Engineer: The target is the ribonuclease R winged-helix domain-containing protein: MGFKELLKEDQRLVILRSLHDMTGYEANESILDSCLDTYGHNISRDAVRTHLAWLEEQGFIEIRSVLDCQVAKLTGRGEDVATGQAVVPGVKRPRA

The starting antibody Fv is: VH: EVQLQQSGPVLVKPGASVKISCKASGYTITYYVMHWVRQSNGKSLEWIGRINTGNGDTSYKHNFKDKASLTVDKSSSTAYMELHSLTSEDSAVYYCARSLLNYWGQGTTLTVSS VL: QAVVTQESALTTSPGETVTLTCRSSTGAATDKALINWVQEKPDHLFTGLIAGTDQRFPGVPARFSGSLIGDKAALTITGAQTEDEAIYFCALLHKARAVFGGGTKLTVL

Predicted complex (target, then binder):
């Protein structure tokens, strides 16, 4: 697995972890972009949206749009991945 | 339940080094950034630095770059801050805090006295 | 270097609405900056209240709300209670770094 793919997997985990820290397990894309930045991931809003689309396709989040801003919410499966109760391809797990 | 348990109070002489521990329970330590913060007598909080416990990457406030060293022991779920070349100006209460500053340790009182 | 400024002290009464503010000298609060509020109660008891300007952490009473007014962050306590007497810190998280404000001592009489 290449370095770029490992970064994407880490960024997805950061998104899921950040949602898990929020009331209602949800946050808008702007907040998630800022959360990624605190981990050292300075990525574009478009890259955040690409991750959200991928996470929704996997069933880890649900997306709703409010005006032109996406809001992501964890599903039960997404919560299991965020907490490490499930390990899935495409989302980074910590080294043992 | 998320808990951050810090090591006990420390009294040392100037020039010493100390290592403060922060043991995480109720979550996987490598999933979340750990911040370190200090509070001096009656003063505001001062951010020292943070560690990405998953990959070991660190960021420090400029004036702490040579004062503090942040590490993590994944097997014991414990983050560490080592403070070097201590002076009386370093006397403070030191805290670990998770990611978004939502969970904090109970604090470790450091007294540097000649 | 960013400087985060808060009121040093505010006084309110039970049932009143009070607003604390937080200003960054660099204006970094608007672009990718994450603004967080933290409560310090006696005996060094620190608890996070709000992340990302307006997102309450689980278990934080609904009377606490956050907002952004221009490039200032605001923490509003609607219907203050005596137990809300505490020091409130604003923190600016940006580019894997953090800066704390000086803290606001809230007295509830």
């Amino acid at each position: 697995m290449g370095f770029k793919e490992l970064l994407k997997e880490d960024q997805r985990l950061v998104i899921l972890r950040s949602l898990h820290d929020m009331t209602g397990y949800e946050a808008n894309e702007s907040i998630l972009d800022s959360c990624l930045d605190t981990y050292g991931h300075n990525i574009s809003r478009d890259a955040v949206r690409t991750h959200l689309a991928w996470l929704e396709e996997q069933g880890f989040i649900e997306i709703r749009s409010v005006l032109d801003c996406q809001v992501a919410k964890l599903t039960g499966r997404g919560e299991d991945v965020a907490t490490g109760q499930a390990v899935v391809p495409g989302v980074k797990r910590p080294r043992a | 339940e998320v808990q951050l348990q810090q090591s006990g109070p420390v009294l040392v002489k100037p020039g010493a080094s100390v290592k403060i521990s922060c043991k995480a329970s109720g979550y996987t330590i490598t999933y979340y950034v750990m911040h370190w913060v200090r509070q001096s007598n009656g003063k505001s909080l001062e951010w020292i630095g943070r560690i990405n416990t998953g990959n070991g990457d660190t960021s420090y406030k400029h004036n702490f770059k040579d004062k503090a060293s942040l590490t993590v022991d994944k097997s014991s779920s414990t983050a560490y801050m080592e403070l070097h070349s201590l002076t009386s100006e370093d006397s403070a209460v030191y805290y670990c805090a998770r990611s978004l500053l939502n969970y904090w340790g109970q604090g470790t009182t450091l007294t540097v006295s000649s | 270097q960013a400087v985060v400024t808060q009121e040093s002290a505010l006084t309110t009464s039970p049932g009143e609405t009070v607003t604390l503010t937080c200003r960054s000298s660099t204006g970094a609060a608007t672009d990718k900056a994450l603004i967080n509020w933290v409560q310090e109660k006696p005996d060094h008891l620190f608890t996070g209240l709000i992340a990302g300007t307006d997102q309450r952490f689980p278990g934080v009473p609904a009377r606490f709300s956050g907002s952004l007014i221009g490039d200032k962050a605001a923490l509003t306590i609607t219907g203050a209670q005596t137990e809300d007497e505490a020091i409130y810190f604003c923190a600016l998280l940006h580019k894997a770094r953090a800066v704390f404000g000086g803290g606001t001592k809230l007295t509830v009489l």

Analyst: None of these binders has been made or assayed, so every structure and outcome is a prediction.

Engineer: With each chain numbered sequentially, what does heavy-chain Tyr31Pro + Gly54Ser do?

Analyst: In CDR-H1, Tyr31 rests against target Leu13, Arg17, Thr83 and Pro94, and its backbone hydrogen-bonds to Arg17. Gly54, in CDR-H2, grazes target Arg95. The mutant ranks lower and is dropped. Proline keeps only the Leu13 and Arg17 packing, while serine brushes target Lys92. Losing the broad aromatic ring may be the cost, though neither substitution is isolated.

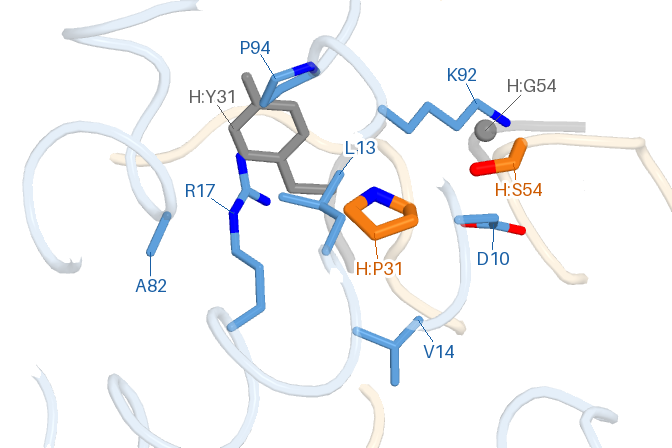
Heavy-chain Tyr31Pro + Gly54Ser near target Leu13, Arg17 and Lys92, with old side chains gray, new ones orange and target residues blue. Each close-up shows one of several predicted models, with close polar atoms joined by dashes; the text counts only contacts that most of the models share.

Engineer: What about light-chain Lys95Arg + Ala96Leu?

Analyst: In CDR-L3, the Lys95 backbone hydrogen-bonds to target Asp37, and Ala96 skims target Asp37, Thr38 and Gly40. Predicted affinity is higher, so this becomes the parent sequence. Both new residues make only glancing contacts, which leave the gain unexplained.

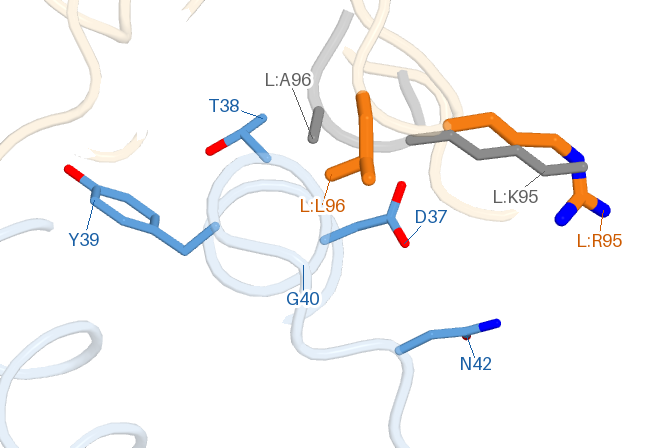
Light-chain Lys95Arg + Ala96Leu beside target Asp37, Thr38, Tyr39 and Gly40.

Engineer: And heavy-chain Ser99Leu + light-chain Leu96Arg?

Analyst: Ser99, in CDR-H3, hydrogen-bonds to target Tyr39, while Leu96 lies loosely along target Asp37 to Gly40. The modelled interaction gets stronger, and both substitutions carry forward. Leu99 nestles against target Cys35, Thr38 and Tyr39. Arg96 contacts target Thr38 and Gly40 and bonds through its backbone to Asp37. Added nonpolar packing plausibly outweighs serine's hydrogen bond, but either change could be responsible.

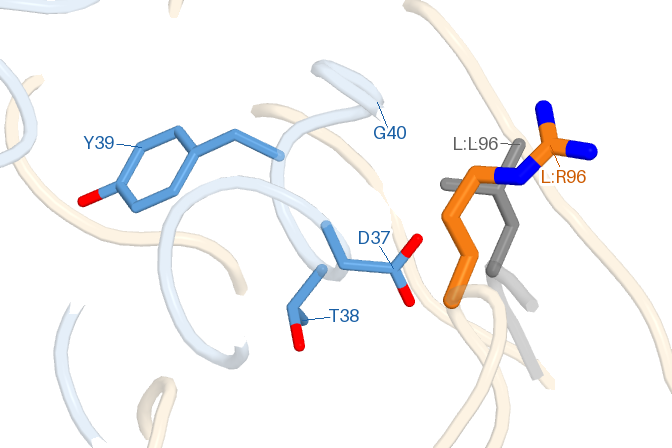
Light-chain Leu96Arg with target Asp37, Thr38 and Gly40.

Engineer: How does heavy-chain Leu99Glu + light-chain Arg96Ala fare?

Analyst: Leu99 covers target Cys35, Thr38 and Tyr39, and Arg96 meets target Asp37, Thr38 and Gly40. This mutant ranks far lower, so the parent sequence stays. No reliable bound arrangement emerges. Burying a carboxylate where leucine sat is a likely penalty, although the alanine's share is unknown.

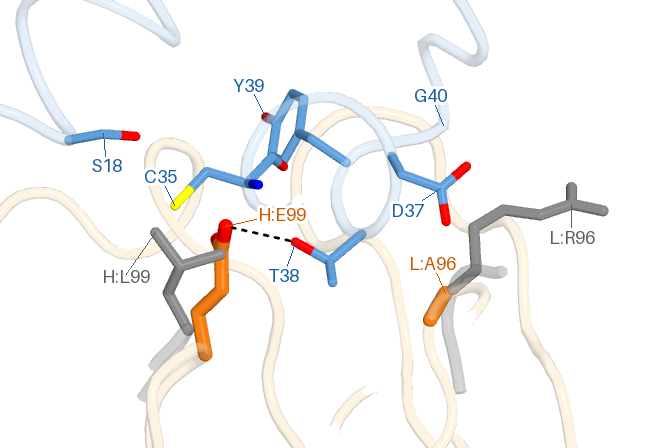
Heavy-chain Leu99Glu + light-chain Arg96Ala near target Cys35, Asp37, Thr38 and Tyr39.

Engineer: What happens with heavy-chain Asn52Phe?

Analyst: Asn52, in CDR-H2, hydrogen-bonds to the backbone of target Tyr39. The substitution is expected to hurt badly and is discarded. The complex cannot be modelled with confidence, perhaps because phenylalanine cannot make that bond and needs more room.

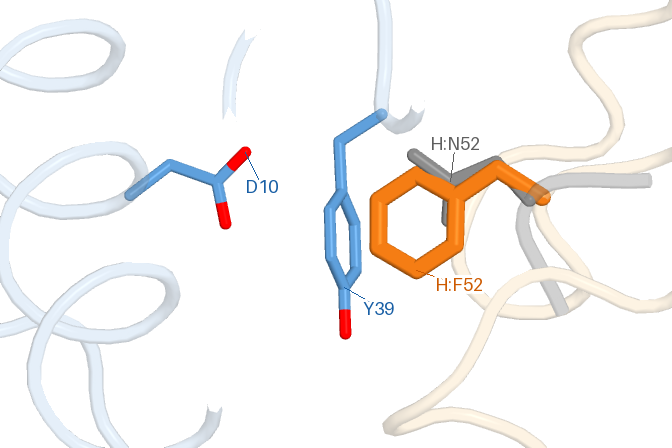
Heavy-chain Asn52Phe with target Asp10 and Tyr39.

Engineer: And heavy-chain Tyr32Glu + light-chain Arg96Asn?

Analyst: Tyr32, in CDR-H1, lies against target Arg17 and Asp21 and hydrogen-bonds to the Arg17 backbone. Arg96 engages target Asp37, Thr38 and Gly40. Predicted affinity is lower, and neither change is kept. Glutamate merely grazes target Tyr39, and asparagine retains only Thr38. An acid probably substitutes poorly for a ring beside Asp21, though both positions lose contacts.

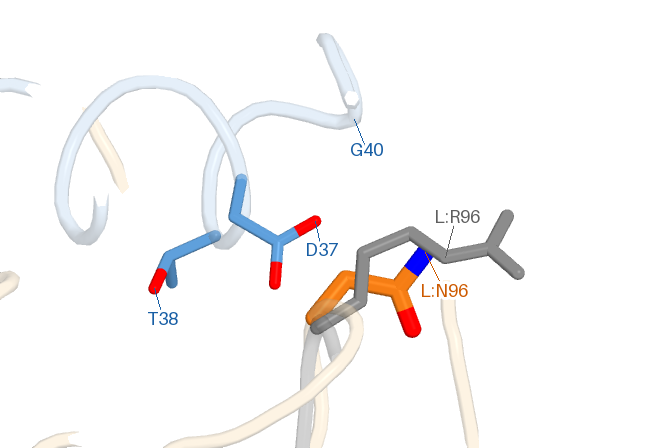
Light-chain Arg96Asn beside target Asp37, Thr38 and Gly40.

Engineer: What does light-chain Lys32Gly + Gln55Glu do?

Analyst: Lys32, in CDR-L1, forms a salt bridge with target Asp33 and hydrogen-bonds to Asn42 and the Ile43 backbone. Gln55, in CDR-L2, touches target Ile31 and bonds to the Asn28 backbone. The modelled interaction gets much weaker, so the pair is dropped. With no trustworthy pose, chemistry offers only suspects: glycine removes the positive charge, and glutamate lacks glutamine's hydrogen-bond donor.

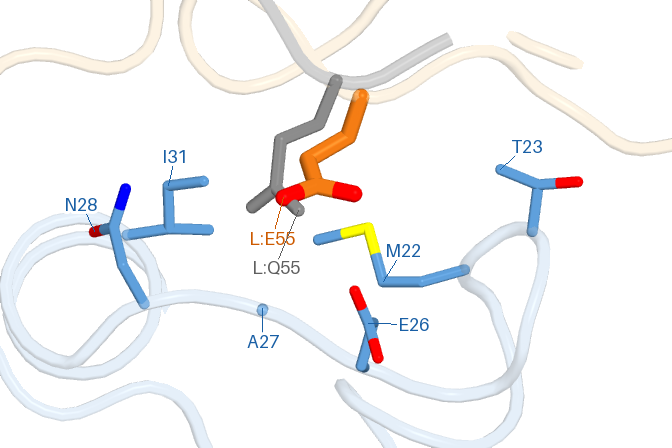
Light-chain Gln55Glu near target Glu26, Asn28 and Ile31.

Engineer: How about light-chain Leu34Ile?

Analyst: Leu34, in CDR-L1, sits against Ile31 and Ser34 on a target helix. The mutant ranks higher and becomes the parent sequence. Isoleucine keeps both contacts and adds target Ser30, while heavy-chain Leu100 now reaches target Ile31. Branching closer to the backbone seems to fit this helical surface better.

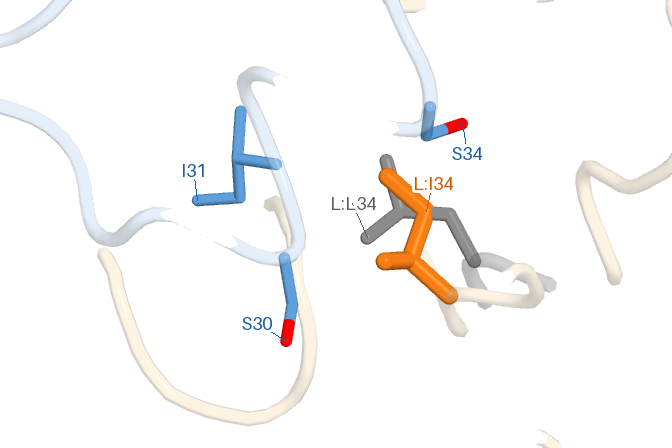
Light-chain Leu34Ile with target Ser30, Ile31 and Ser34.

Engineer: And heavy-chain Tyr31Trp?

Analyst: Tyr31 now leans on target Arg17, with a backbone hydrogen bond to target Tyr39. Predicted affinity is about the same, so the parent sequence stands. Tryptophan preserves these contacts and adds target Thr83, suggesting room for a larger ring but little reward here.

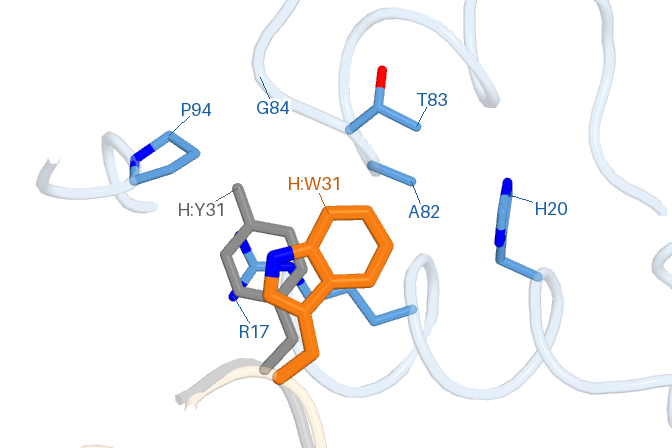
Heavy-chain Tyr31Trp near target Arg17, His20 and Thr83.

Engineer: What comes of heavy-chain Asn102Asp?

Analyst: Asn102, in CDR-H3, hydrogen-bonds to target Asp21. The mutant ranks far lower, and asparagine stays. Its placement on the target is uncertain, but replacing a hydrogen-bond donor with a negative charge probably repels Asp21, despite the nearly identical shape.

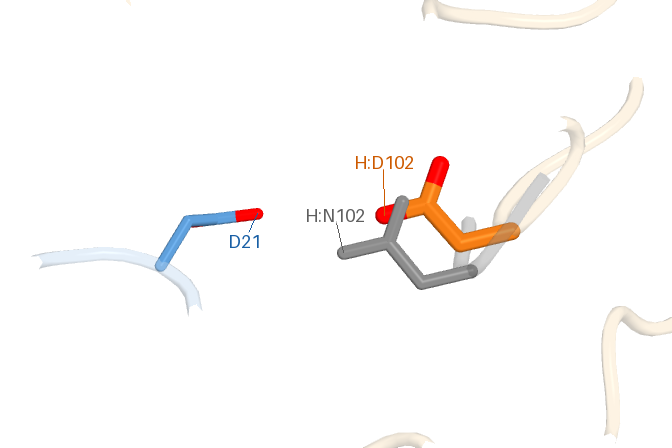
Heavy-chain Asn102Asp with target Asp21.

Engineer: What about heavy-chain Tyr32His + Asp57Trp?

Analyst: Tyr32 holds target Arg17 and Asp21, while Asp57, in CDR-H2, just brushes target Tyr39. Predicted affinity is much lower, and both changes are discarded. Histidine keeps Asp21 and gains a backbone bond to Tyr39 but loses Arg17. Tryptophan settles on target Gly40. The lost Arg17 contacts may matter, as may the added bulk.

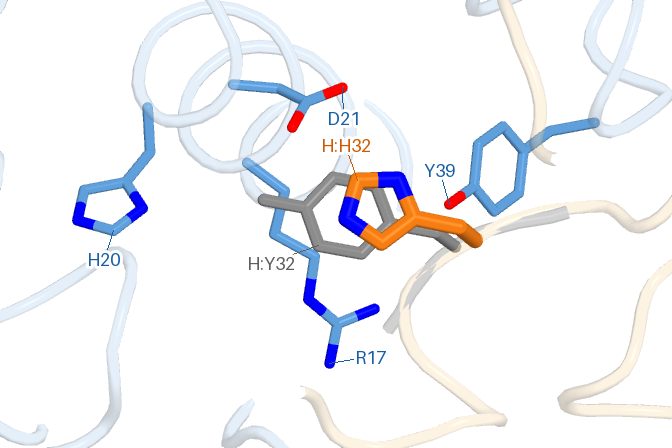
Heavy-chain Tyr32His beside target Arg17, Asp21 and Tyr39.

Engineer: And heavy-chain Thr53Pro + light-chain Ile35Met + light-chain Arg96Ala?

Analyst: Neither Thr53 nor Ile35 consistently touches the target. Arg96 contacts target Asp37 and Thr38, with a backbone bond to Asp37. The ranking hardly moves, so the parent sequence is retained. Proline and methionine remain out of steady contact, and alanine only skims the surface. Light-chain Lys32 gains a salt bridge to Asp37, which may offset the loss.

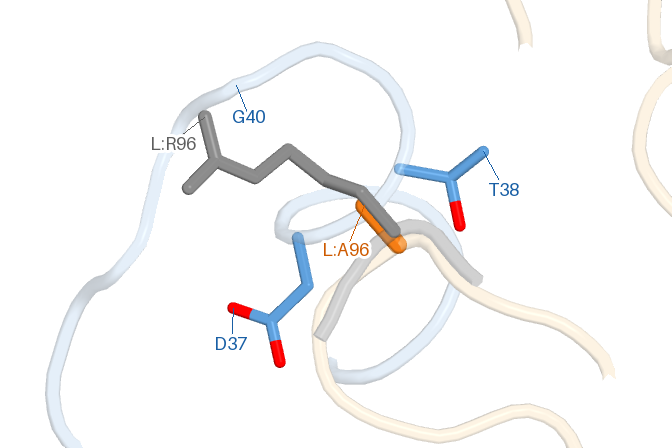
Light-chain Arg96Ala with target Asp37, Thr38 and Gly40.

Engineer: How does heavy-chain Tyr32Phe + light-chain Pro58Ser compare?

Analyst: Tyr32 packs against target Arg17 and Asp21 and bonds to the Arg17 backbone. Pro58, in CDR-L2, rests on target Met22 and Thr23. The modelled interaction gets far weaker, and neither change survives. Phenylalanine keeps the packing without the hydrogen bond, while serine trades its packing for a backbone bond to Thr23. The missing hydroxyl, the missing proline ring or both could explain it.

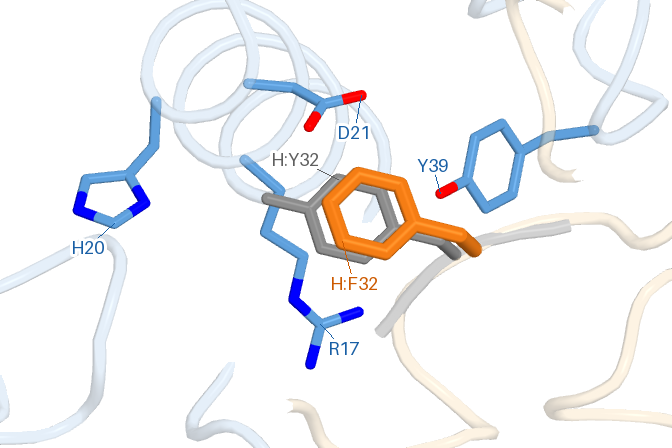
Heavy-chain Tyr32Phe near target Arg17 and Asp21.

Engineer: What does heavy-chain Tyr31Trp + heavy-chain Gly54Asp + light-chain Arg96Ala do?

Analyst: Tyr31 contacts target Arg17 and Tyr39, Gly54 has no steady partner, and Arg96 meets target Asp37 and Thr38. The combination is expected to help and becomes the parent sequence. Tryptophan spreads across target Arg17, His20, Ala82 and Thr83, aspartate forms salt bridges with target Lys92 and Arg95, and alanine makes little contact. Since the tryptophan and alanine each appear earlier in neutral mutants, the new charge pairing is the likeliest contributor, though a joint effect remains possible.

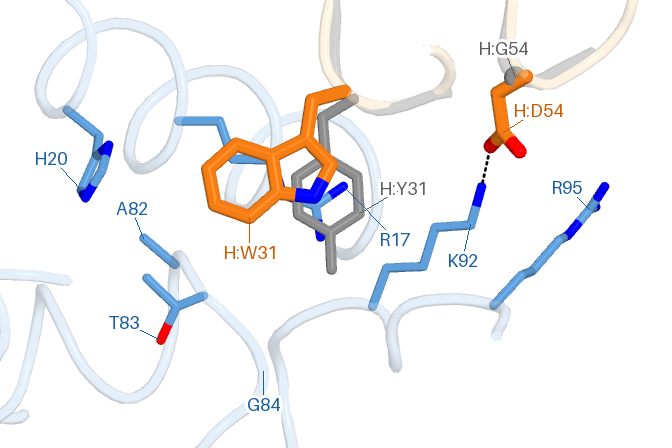
Heavy-chain Tyr31Trp + Gly54Asp with target Arg17, His20, Thr83, Lys92 and Arg95.

Engineer: And heavy-chain Asp54Arg?

Analyst: Asp54 pairs with target Lys92 and Arg95. Predicted affinity is lower, so aspartate stays. Arginine finds a salt bridge with target Asp10 but sits close to the positive charges of target Arg17 and Lys92. This single substitution supports the inference that the patch prefers an acid.

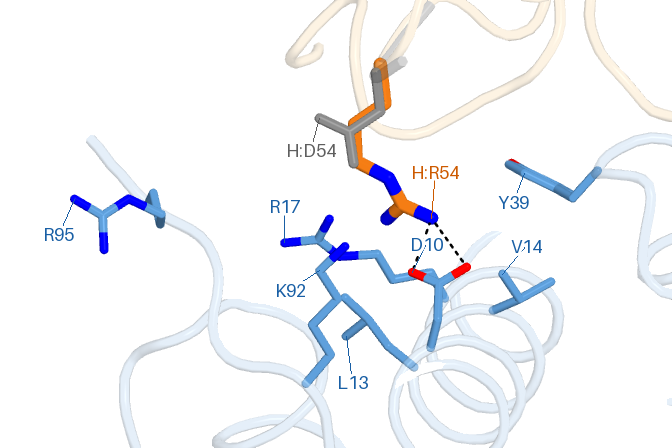
Heavy-chain Asp54Arg among target Asp10, Arg17, Lys92 and Arg95.

Engineer: What happens with heavy-chain Arg98Asn?

Analyst: Arg98, in CDR-H3, makes a salt bridge with target Asp21. The mutant ranks much lower and is set aside. Asparagine still hydrogen-bonds to Asp21, but heavy-chain Trp31 loses target His20 and Ala82, and heavy-chain Tyr32 loses its bond to target Arg17. A neutral bond apparently cannot replace the charge pair, which may also help seat CDR-H1.

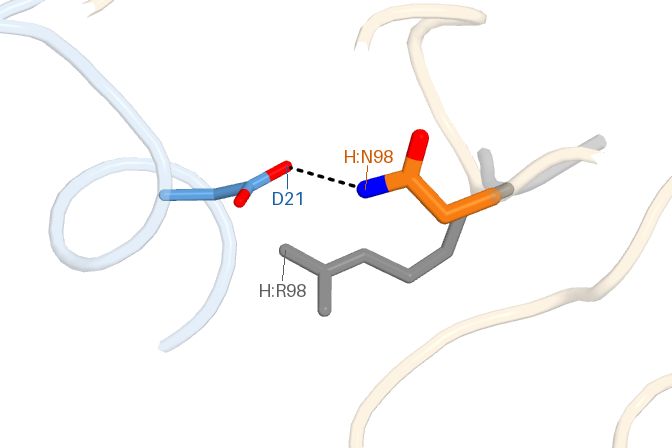
Heavy-chain Arg98Asn beside target Asp21.

Engineer: How about heavy-chain Tyr32Ala + Tyr103Lys?

Analyst: Tyr32 lies against target Arg17 and Asp21, and Tyr103, in CDR-H3, grazes Asp21. The pair is expected to hurt greatly and is not kept. Alanine only brushes target Tyr39, lysine finds no steady partner, and heavy-chain Asn102 loses its bond to Asp21. Removing the ring at position 32 probably loosens this cluster, though lysine may contribute.

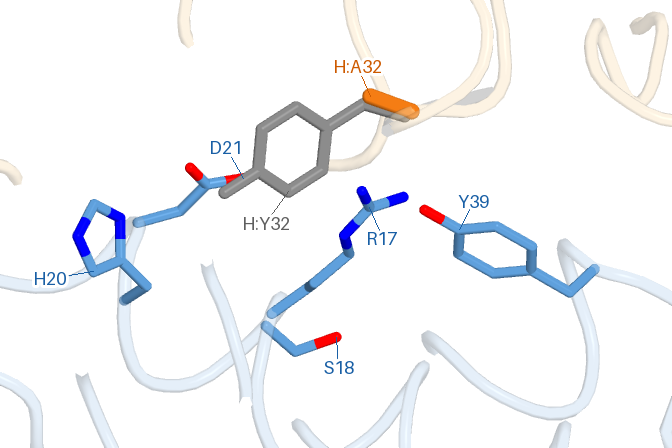
Heavy-chain Tyr32Ala with target Arg17, Asp21 and Tyr39.

Engineer: And heavy-chain Leu100Arg + light-chain Ala96Phe?

Analyst: Leu100, in CDR-H3, covers target Ile31 and Cys35, while Ala96 skims target Asp37 and Thr38. Predicted affinity is far lower, leaving the parent sequence unchanged. Arginine keeps Cys35 but loses Ile31. Phenylalanine presses on target Asp37 and Gly40, and light-chain Lys32 loses its Asp37 salt bridge. A charge on a nonpolar patch and crowding near Asp37 are both plausible causes.

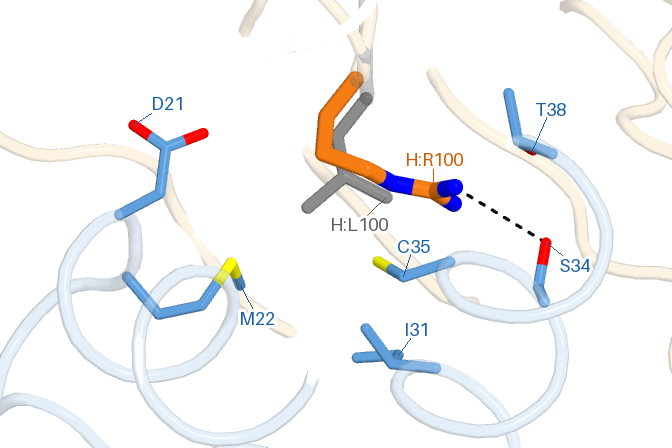
Heavy-chain Leu100Arg near target Met22, Ile31 and Cys35.

Engineer: Which design is best overall?

Analyst: It carries heavy-chain Tyr31Trp + Gly54Asp + Ser99Leu and light-chain Leu34Ile + Lys95Arg, with light-chain position 96 back at alanine. It ranks far higher than the start, and its interface is confidently predicted: VH: EVQLQQSGPVLVKPGASVKISCKASGYTITWYVMHWVRQSNGKSLEWIGRINTDNGDTSYKHNFKDKASLTVDKSSSTAYMELHSLTSEDSAVYYCARLLLNYWGQGTTLTVSS VL: QAVVTQESALTTSPGETVTLTCRSSTGAATDKAIINWVQEKPDHLFTGLIAGTDQRFPGVPARFSGSLIGDKAALTITGAQTEDEAIYFCALLHRARAVFGGGTKLTVL

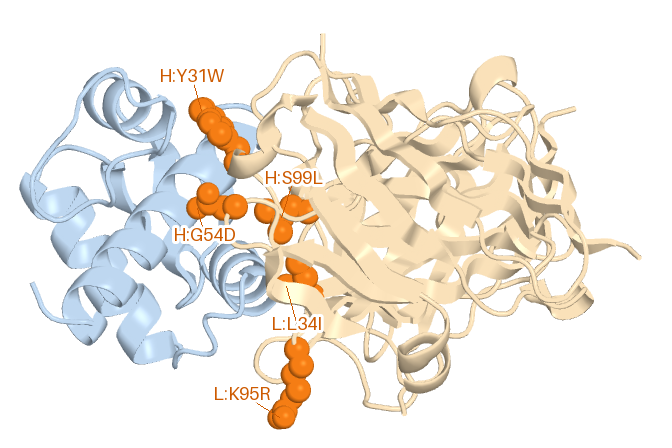
The final complex, with the target pale blue, the binder pale orange and side chains that differ from the start as orange spheres.

Engineer: So what does this target want from a binder?

Analyst: The predictions favor positive charge and hydrogen-bond donors around target Asp21, supplied by heavy-chain Arg98 and Asn102. Beside them, they favor a large aromatic at heavy-chain position 31 and tyrosine at 32, both against target Arg17. Every mutant replacing that Tyr32 ranks lower, though each carries another substitution.

Along the target surface from Ser30 to Tyr39, they favor aliphatic side chains: heavy-chain Leu99 and Leu100, and light-chain Ile34. Elsewhere they favor opposite charges, with heavy-chain Asp54 facing target Lys92 and Arg95, and light-chain Lys32 facing target Asp33 and Asp37. Light-chain Gln55 and Pro58 look worth keeping, on evidence from paired substitutions, while light-chain position 96 accepts alanine, leucine or arginine.

They disfavor acids near target Asp21, charges at heavy-chain positions 99 and 100, arginine at heavy-chain 54 and a bulky ring in place of heavy-chain Asn52.